Designing a minibinder against a Streptomyces filamentosus UDP binding domain

A valine at the end of a short helix made an exposed greasy spot on this target, a UDP binding domain-containing protein from Streptomyces filamentosus. Around it lay serines, accessible backbone and charged loops. All structures and outcomes below were computed, so even the believable effects on binding remain predictions.

Target sequence: MDVNDLQPRRAIARLKEELGGLRGRRIALLGLTFKAGTDDMREAPSAIIASRLVSEGAELTGWDPMARLRDEAPWNRLERAKTVIEAVTGCDAAMIVTEWPMLTEVDWASAASVMKTPFLFDGRNLLDPPLLQKHGFTYMSVGRATVRPGTTPSTAMLFSPEAASSSPH

Starting binder, 65 residues in a three-helix fold: SESDERLVDILYEVMAKEGGEPPDEDDKRSLRRLVKKMSKERKEAIFERAARYLEEEEEEEEEEQ

Here is the predicted structure of the unmutated complex.
């Protein structure tokens, strides 16, 4: 059991705090099905998350390799993308909702380059925080501290040799 | 506009780097629709970052040769 499971209301609250509000924000949902490897939408957290984001005034895109979406709320307010890069293009943030293994193969440097703000909330703790940080992301995840660009330990070592040799913090 | 089309071209080029099949005319048409809806501030922020990214990629390729 993982006590740090994705909690939609809490995730949205954290995202809203980091973005300073959701009105007019463009947010990509990466993964829409209940579980990776299935087209099952029953009990999918994405529906709750999408409904709440729309009600807060956000614009939505979505990517999922298998989801079949009904033409009804909240899905009628979500623009479907064919690829992850397409989904995040122009976005203020992306949120991983379903743990599709394909997401580990995305070129996150490219993703960062096309976002208004390289910001990722990883609701499944799927990705490697240092990798996203390296590519310029502010990276949020479940039950862990937010990682921000420009604070990598290897960069600090290059510019503070005495501190690096004495057990950096 | 011409500045919009430059942004579309840059975004298209980044998309082309992602994977096996290159993007097509439908993908470019979708980018045009997206860019047309963007605020000036959003266009400027993305253009700067995407252009810098492509420039850095080119420099890295030259250093590997």
């Amino acid at each position: 059991m993982d006590v740090n499971d994705l909690q939609p209301r809490r995730a949205i609250a954290r995202l809203k705090e980091e973005l300073g509000g959701l009105r007019g924000r463009r947010i990509a949902l990466l993964g829409l099905t209940f579980k990776a490897g299935t087209d099952d939408m029953r009990e999918a957290p994405s529906a709750i998350i999408a409904s709440r984001l729309v009600s807060e005034g956000a614009e939505l895109t979505g990517w999922d390799p298998m989801a079949r979406l009904r033409d009804e709320a909240p899905w009628n307010r979500l623009e479907r993308a064919k690829t992850v890069i397409e989904a995040v293009t122009g976005c203020d943030a992306a949120m991983i909702v379903t743990e599709w293994p394909m997401l580990t193969e995305v070129d996150w440097a490219s993703a960062a380059s096309v976002m208004k703000t390289p910001f990722l909330f990883d609701g499944r703790n799927l990705l490697d925080p240092p990798l996203l940080q390296k590519h310029g992301f502010t990276y949020m995840s479940v039950g862990r501290a937010t990682v921000r660009p420009g604070t990598t330990p290897s960069t600090a070592m290059l510019f503070s040799p005495e501190a690096a040799s004495s057990s950096p913090h | 506009s011409e500045s919009d089309e430059r942004l579309v071209d840059i975004l298209y080029e980044v998309m082309a780097k992602e994977g096996g099949e290159p993007p097509d005319e439908d993908d470019k048409r979708s980018l045009r629709r997206l860019v047309k809806k963007m605020s000036k501030e959003r266009k400027e922020a993305i253009f700067e970052r995407a252009a810098r990214y492509l420039e850095e990629e080119e420099e890295e390729e030259e250093e590997e040769q």

That valine was the target's V114, and the binder's L11, V14 and I46 all leaned on it. The binder's third helix ran along the target's A109 to P118, while its second faced the target's R26, E79 and K82. Each step was made on the best design so far, called the reference, and compared with it.

In step 1, incorporating R42F+A45P was predicted to reduce affinity sharply. The binder's R42 had formed a salt bridge with the target's D92, hydrogen bonded to the G90 backbone and rested against K116, which the binder's A45 only grazed. The variant could not be placed reliably. Phenylalanine cannot make those polar bonds and proline disrupts helices, so either swap could have been responsible.

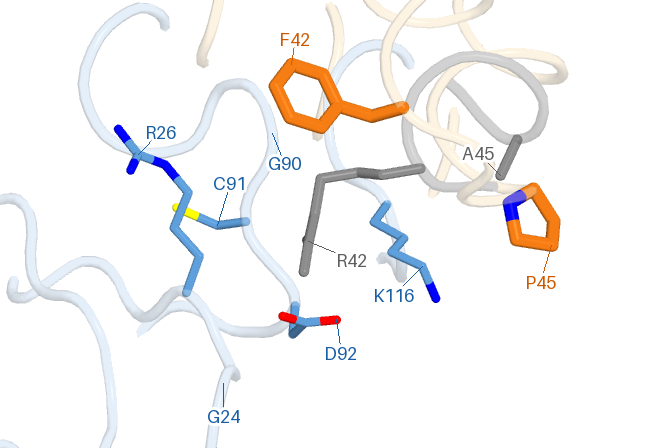
R42F+A45P overlaid on the reference pose near the target's G90, D92 and K116, with old side chains gray, new ones orange and target residues blue. Here and below, any dashes link polar atoms that lie close in one sampled model; the text goes by what most predictions agree on, which may be fewer bonds.

As a result of E18Q+L31A in step 2, much of the predicted affinity was lost. In the binder, E18 had lain against the target's I85 and L31 had just brushed T89. No convincing complex emerged. Shortening the leucine may have loosened the binder's own core, but the two swaps were not separated.

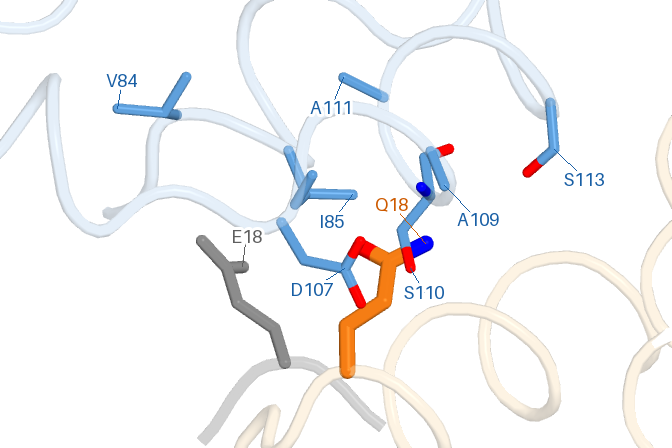
E18Q overlaid on the reference pose near the target's I85, D107 and S110.

Next to the reference, the R42Y variant of step 3 was predicted to bind far worse. With no proline alongside it, an aromatic ring here was enough to leave the pose uncertain. Tyrosine can donate a hydrogen bond, but it probably could not replace a flexible, positive side chain that reached both the target's D92 and its G90 backbone.

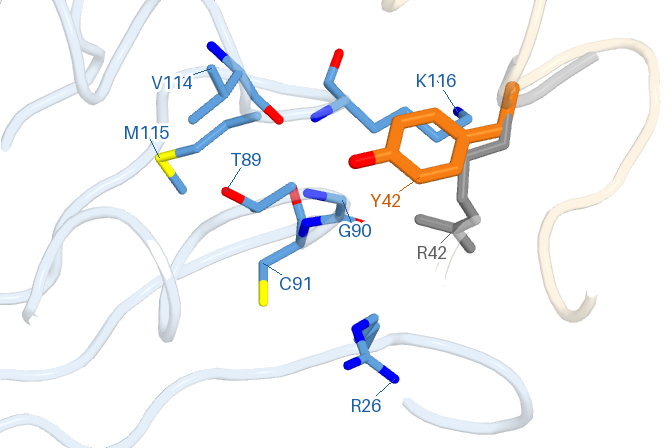
R42Y overlaid on the reference pose near the target's R26, G90 and K116.

Step 4 was A50I, which, put simply, made the modelled binder stick much less tightly. The binder's A50 had sat close enough to the target's S113 for their backbones to hydrogen bond, and with isoleucine no dependable pose was found. A branched side chain likely did not fit so narrow a gap.

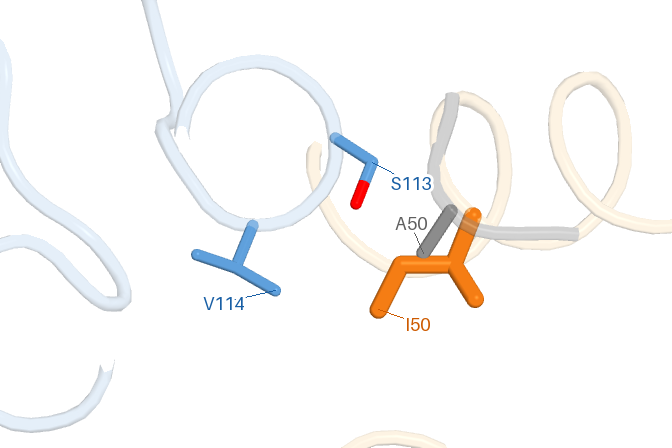
A50I beside the target's S113 and V114.

Incorporating L11H in step 5 cut the expected affinity steeply. The binder's L11 had nestled against the target's T89 and V114, whereas the histidine variant had no clear docking position. A polar ring was presumably a poor substitute for leucine on this greasy patch.

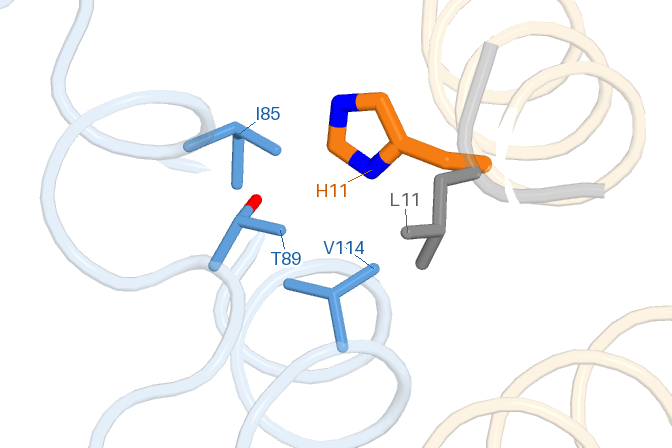
L11H overlaid on the reference pose near the target's I85, T89 and V114.

With E18D+R49M in step 6, a great deal of computed affinity was lost. The binder's R49 had hydrogen bonded to the backbone of the target's A112, M115 and K116 while lying across S113 and P118. Arginine suits the carbonyls exposed at a helix end, and methionine has no side-chain donor to offer them. That may explain the lack of a trustworthy pose, although shortening the binder's E18 beside the target's I85 could also have contributed.

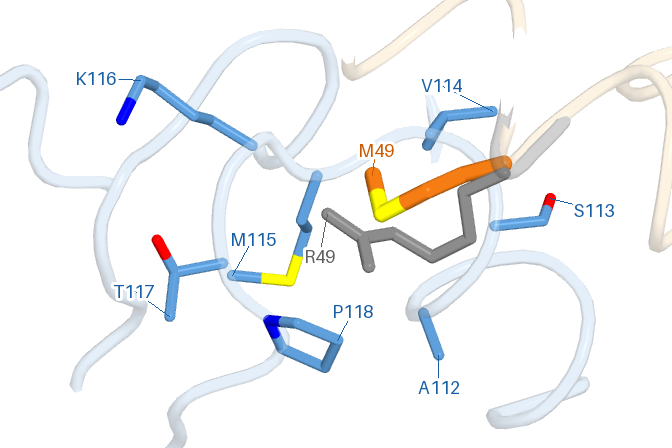
R49M overlaid on the reference pose near the target's A112, M115, K116 and P118.

Compared with the reference, step 7's S30A variant was predicted to bind about equally well. Neither serine nor alanine at this spot on the binder's second helix kept in touch with the target, so there was apparently little to gain or lose. The swap was not kept.

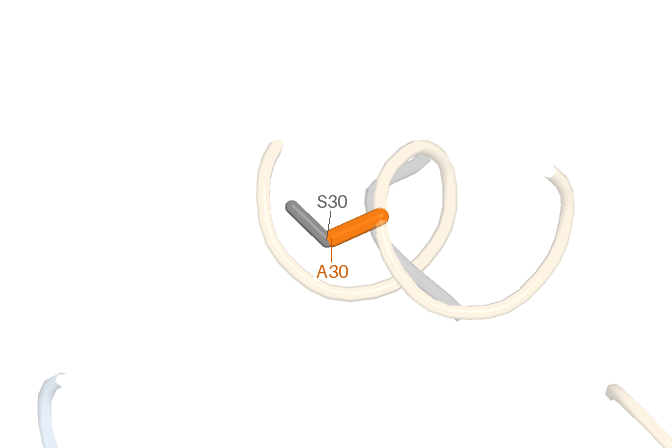
S30A, with no target residue near enough to draw.

In plain terms, A45D+R49T in step 8 left the binder holding on far more weakly in the prediction. Aspartate might have paired with the target's K116, which alanine had only skimmed, but no credible complex formed to show it. Threonine was probably too short to reach the backbone that the binder's R49 had bonded to, though its share of the loss was not isolated.

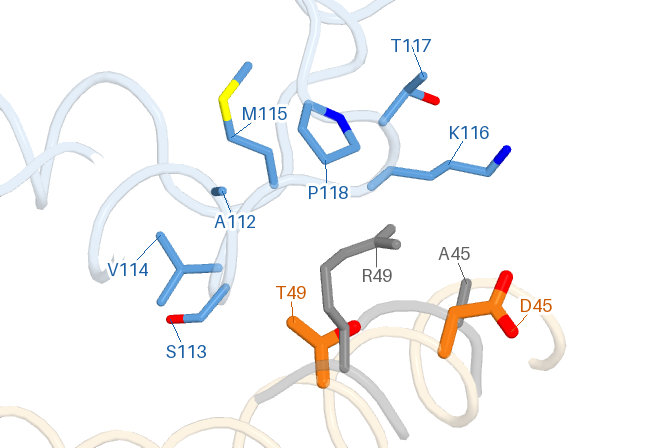
R49T+A45D overlaid on the reference pose near the target's A112, M115 and K116.

Introducing I46L in step 9 lowered the modelled affinity drastically. The binder's I46 had fitted against the target's G90, V114 and K116, and the leucine variant found no secure pose. The two side chains are the same size, which suggested that shape mattered: leucine branches one carbon farther from the backbone.

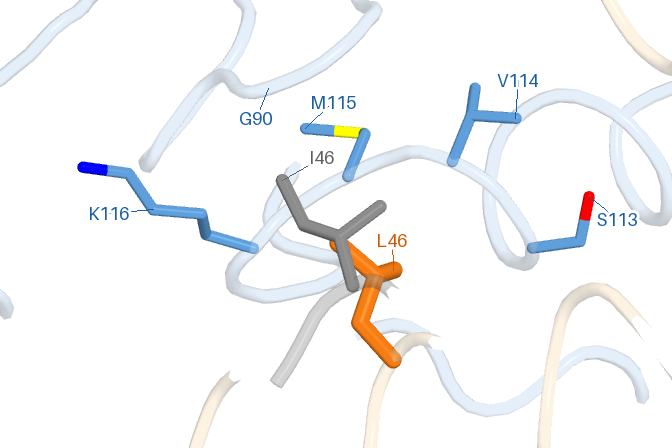
I46L among the target's G90, V114 and K116.

As a result of M15L+A45S in step 10, predicted affinity fell a long way. The binder's L15 packed against the target's I85 and E86, which methionine had hardly reached, and its S45 hydrogen bonded to the K116 backbone. Both changes looked helpful locally, so the contacts did not explain the loss.

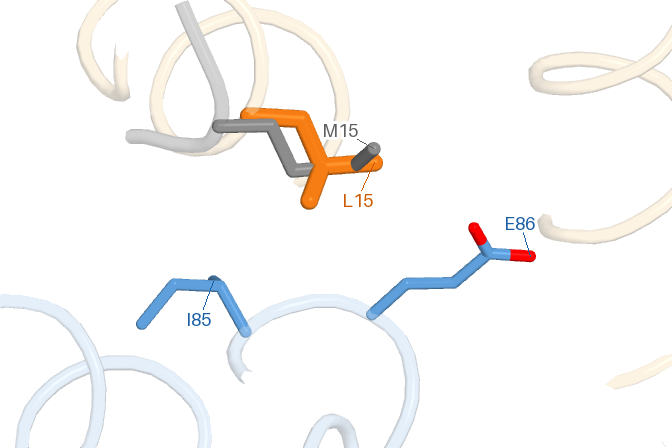
M15L beside the target's I85 and E86.

Set against the reference, the K37E variant of step 11 was expected to bind worse. The binder's K37 had made a salt bridge with the target's E79, despite sitting near the like-charged R26. Glutamate gave up that bridge and made no lasting contact with R26 in return. The acidic neighbor seemed to be the more useful partner.

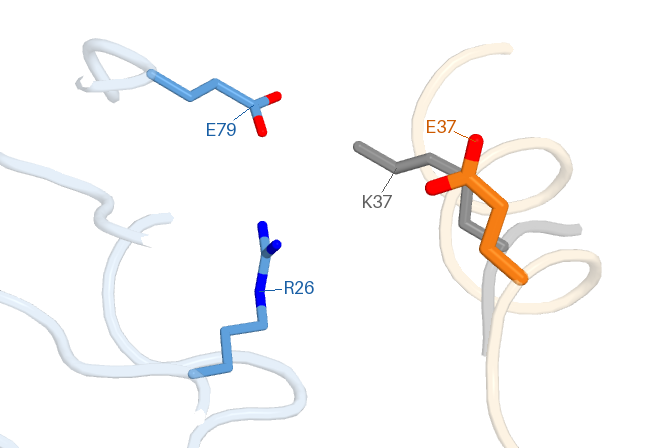
K37E near the target's R26 and E79.

Step 12 tried E18S, and the binder was predicted to stick more tightly. Serine packed against the target's I85 just as glutamate had, so the contacts gave no clear reason. A small neutral residue may have been easier to accommodate beside that hydrophobic side chain, though the earlier glutamine and aspartate came with other swaps and could not test the idea. This variant became the reference.

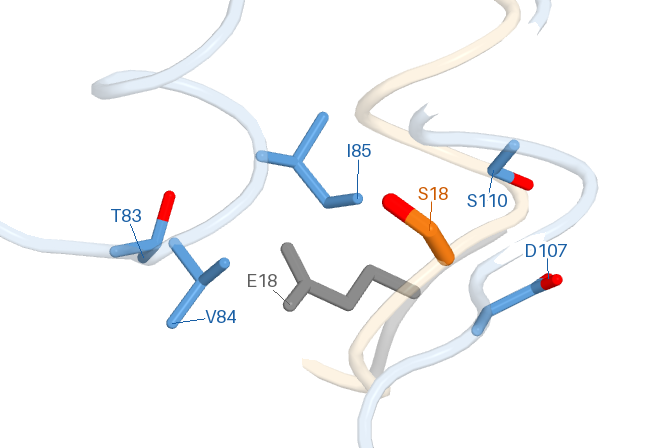
E18S near the target's I85, D107 and S110.

Incorporating R49T+A50G in step 13 greatly reduced the computed affinity, and the pose became unreliable. Threonine again removed the arginine that bonded to the target's backbone around A112 and M115. Glycine could in principle keep the backbone bond to the target's S113, but it tends to loosen helices. Either could have hurt.

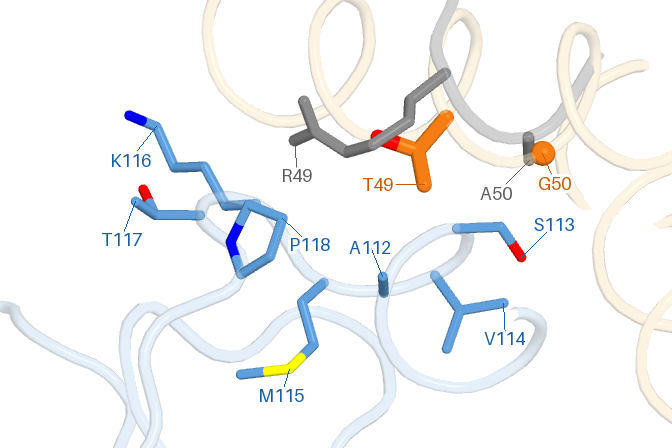
R49T+A50G overlaid on the reference pose near the target's A112, S113 and M115.

When step 14 repeated I46L, now alongside S18, much of the expected affinity was lost. This time there was a pose to inspect. Isoleucine had touched the target's G90, V114, M115 and K116, while leucine kept only V114 and M115. A new salt bridge from the binder's K37 to the target's E59 evidently did not make up for the altered fit.

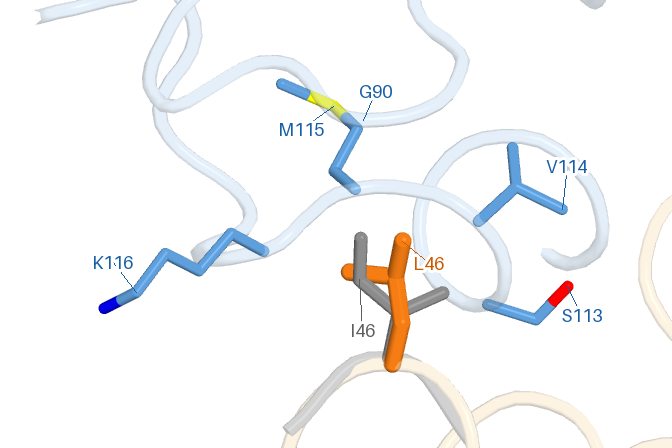
I46L near the target's G90, V114, M115 and K116.

Next to the reference, the A45P+I46T variant of step 15 bound far worse in the model, with no well-defined placement. Threonine kept isoleucine's early branch but brought a hydroxyl toward the target's V114. Proline, replacing the alanine beside the target's K116, may have bent the binder's third helix. Their effects could not be told apart.

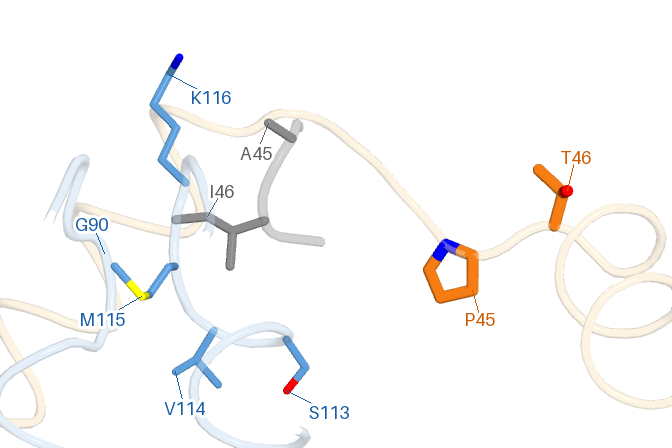
A45P+I46T overlaid on the reference pose near the target's G90, V114 and K116.

Put simply, I46V in step 16 tightened the binder's predicted grip. Valine stayed on the target's V114 and K116 and let go of G90 and M115. Elsewhere, the binder's R42 gained a hydrogen bond to the target's G24 backbone, while its R49 lost the bond to K116 and its S18 slipped off I85. Read alongside the leucine results, this suggested a site suited to a compact, nonpolar side chain branched at the beta carbon. The variant took over as the reference.

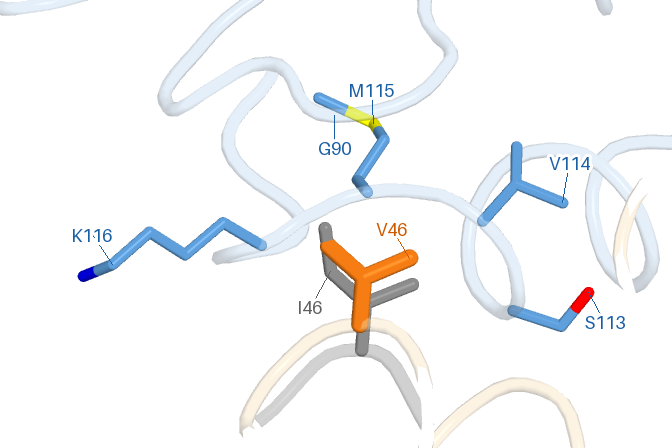
I46V near the target's G90, V114, M115 and K116.

Adding G20E in step 17 left the predicted affinity roughly unchanged. This position lay in a binder loop, and neither residue made a persistent contact with the target. The binder's S18 returned to the target's I85 without evident benefit, and the swap was dropped.

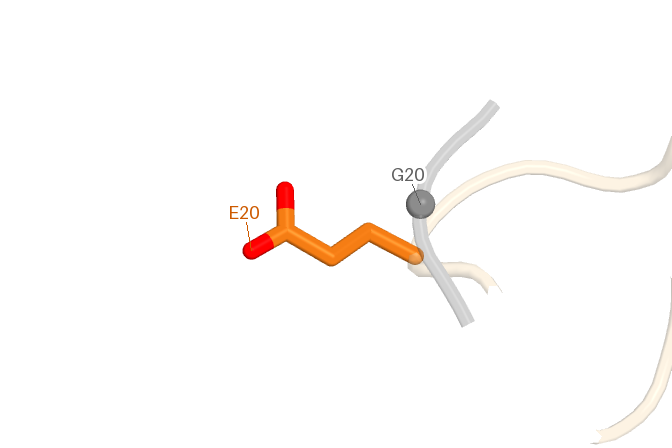
G20E, with no target residue within drawing range.

As a result of L34I+M38F in step 18, modelled affinity was gained. The binder's residue 34 moved from the target's T89 to E86, and F38 covered R26, T89 and G90, where methionine had only brushed G90. An aromatic ring can lie well against arginine and exposed glycine backbone, but neither swap was tried alone. The binder's R33 also formed a salt bridge with the target's E79, its E41 settled against K116, and its S18 regained I85. Both swaps were kept.

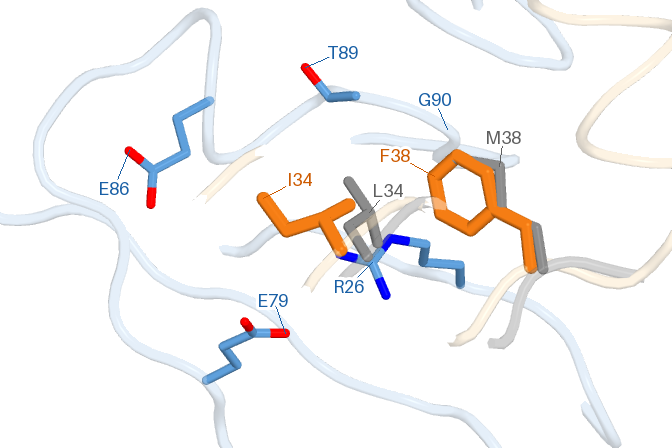
L34I+M38F near the target's R26, E86, T89 and G90.

The best design overall carried E18S+L34I+M38F+I46V. It had a confidently modelled interface and was predicted to bind far better than the start.

Final sequence: SESDERLVDILYEVMAKSGGEPPDEDDKRSLRRIVKKFSKERKEAVFERAARYLEEEEEEEEEEQ

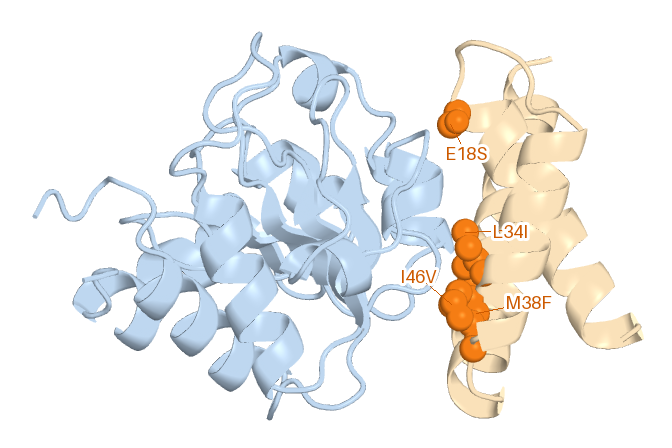
The final complex, with the target pale blue, the binder pale orange and side chains that differ from the start as orange spheres.

For this target, the predictions favored nonpolar cover over V114, supplied by the binder's L11, V14 and a compact V46. They favored a small A50 against the target's S113, with the binder's Y53 lying over that same helix and hydrogen bonding to S110. Arginines flanked this patch: the binder's R42 reached the target's D92 and loop backbone, and its R49 bonded to the A112 and M115 backbone, although R49 was only ever replaced in paired swaps. At the edges, the models preferred serine to glutamate at binder position 18, positive charge facing the target's E79, and the I34 and F38 pair along E86 to G90. They argued against an aromatic at binder position 42, leucine at 46, bulk at 50, histidine at 11 and glutamate at 37 and, less conclusively, against proline or glycine within the third helix.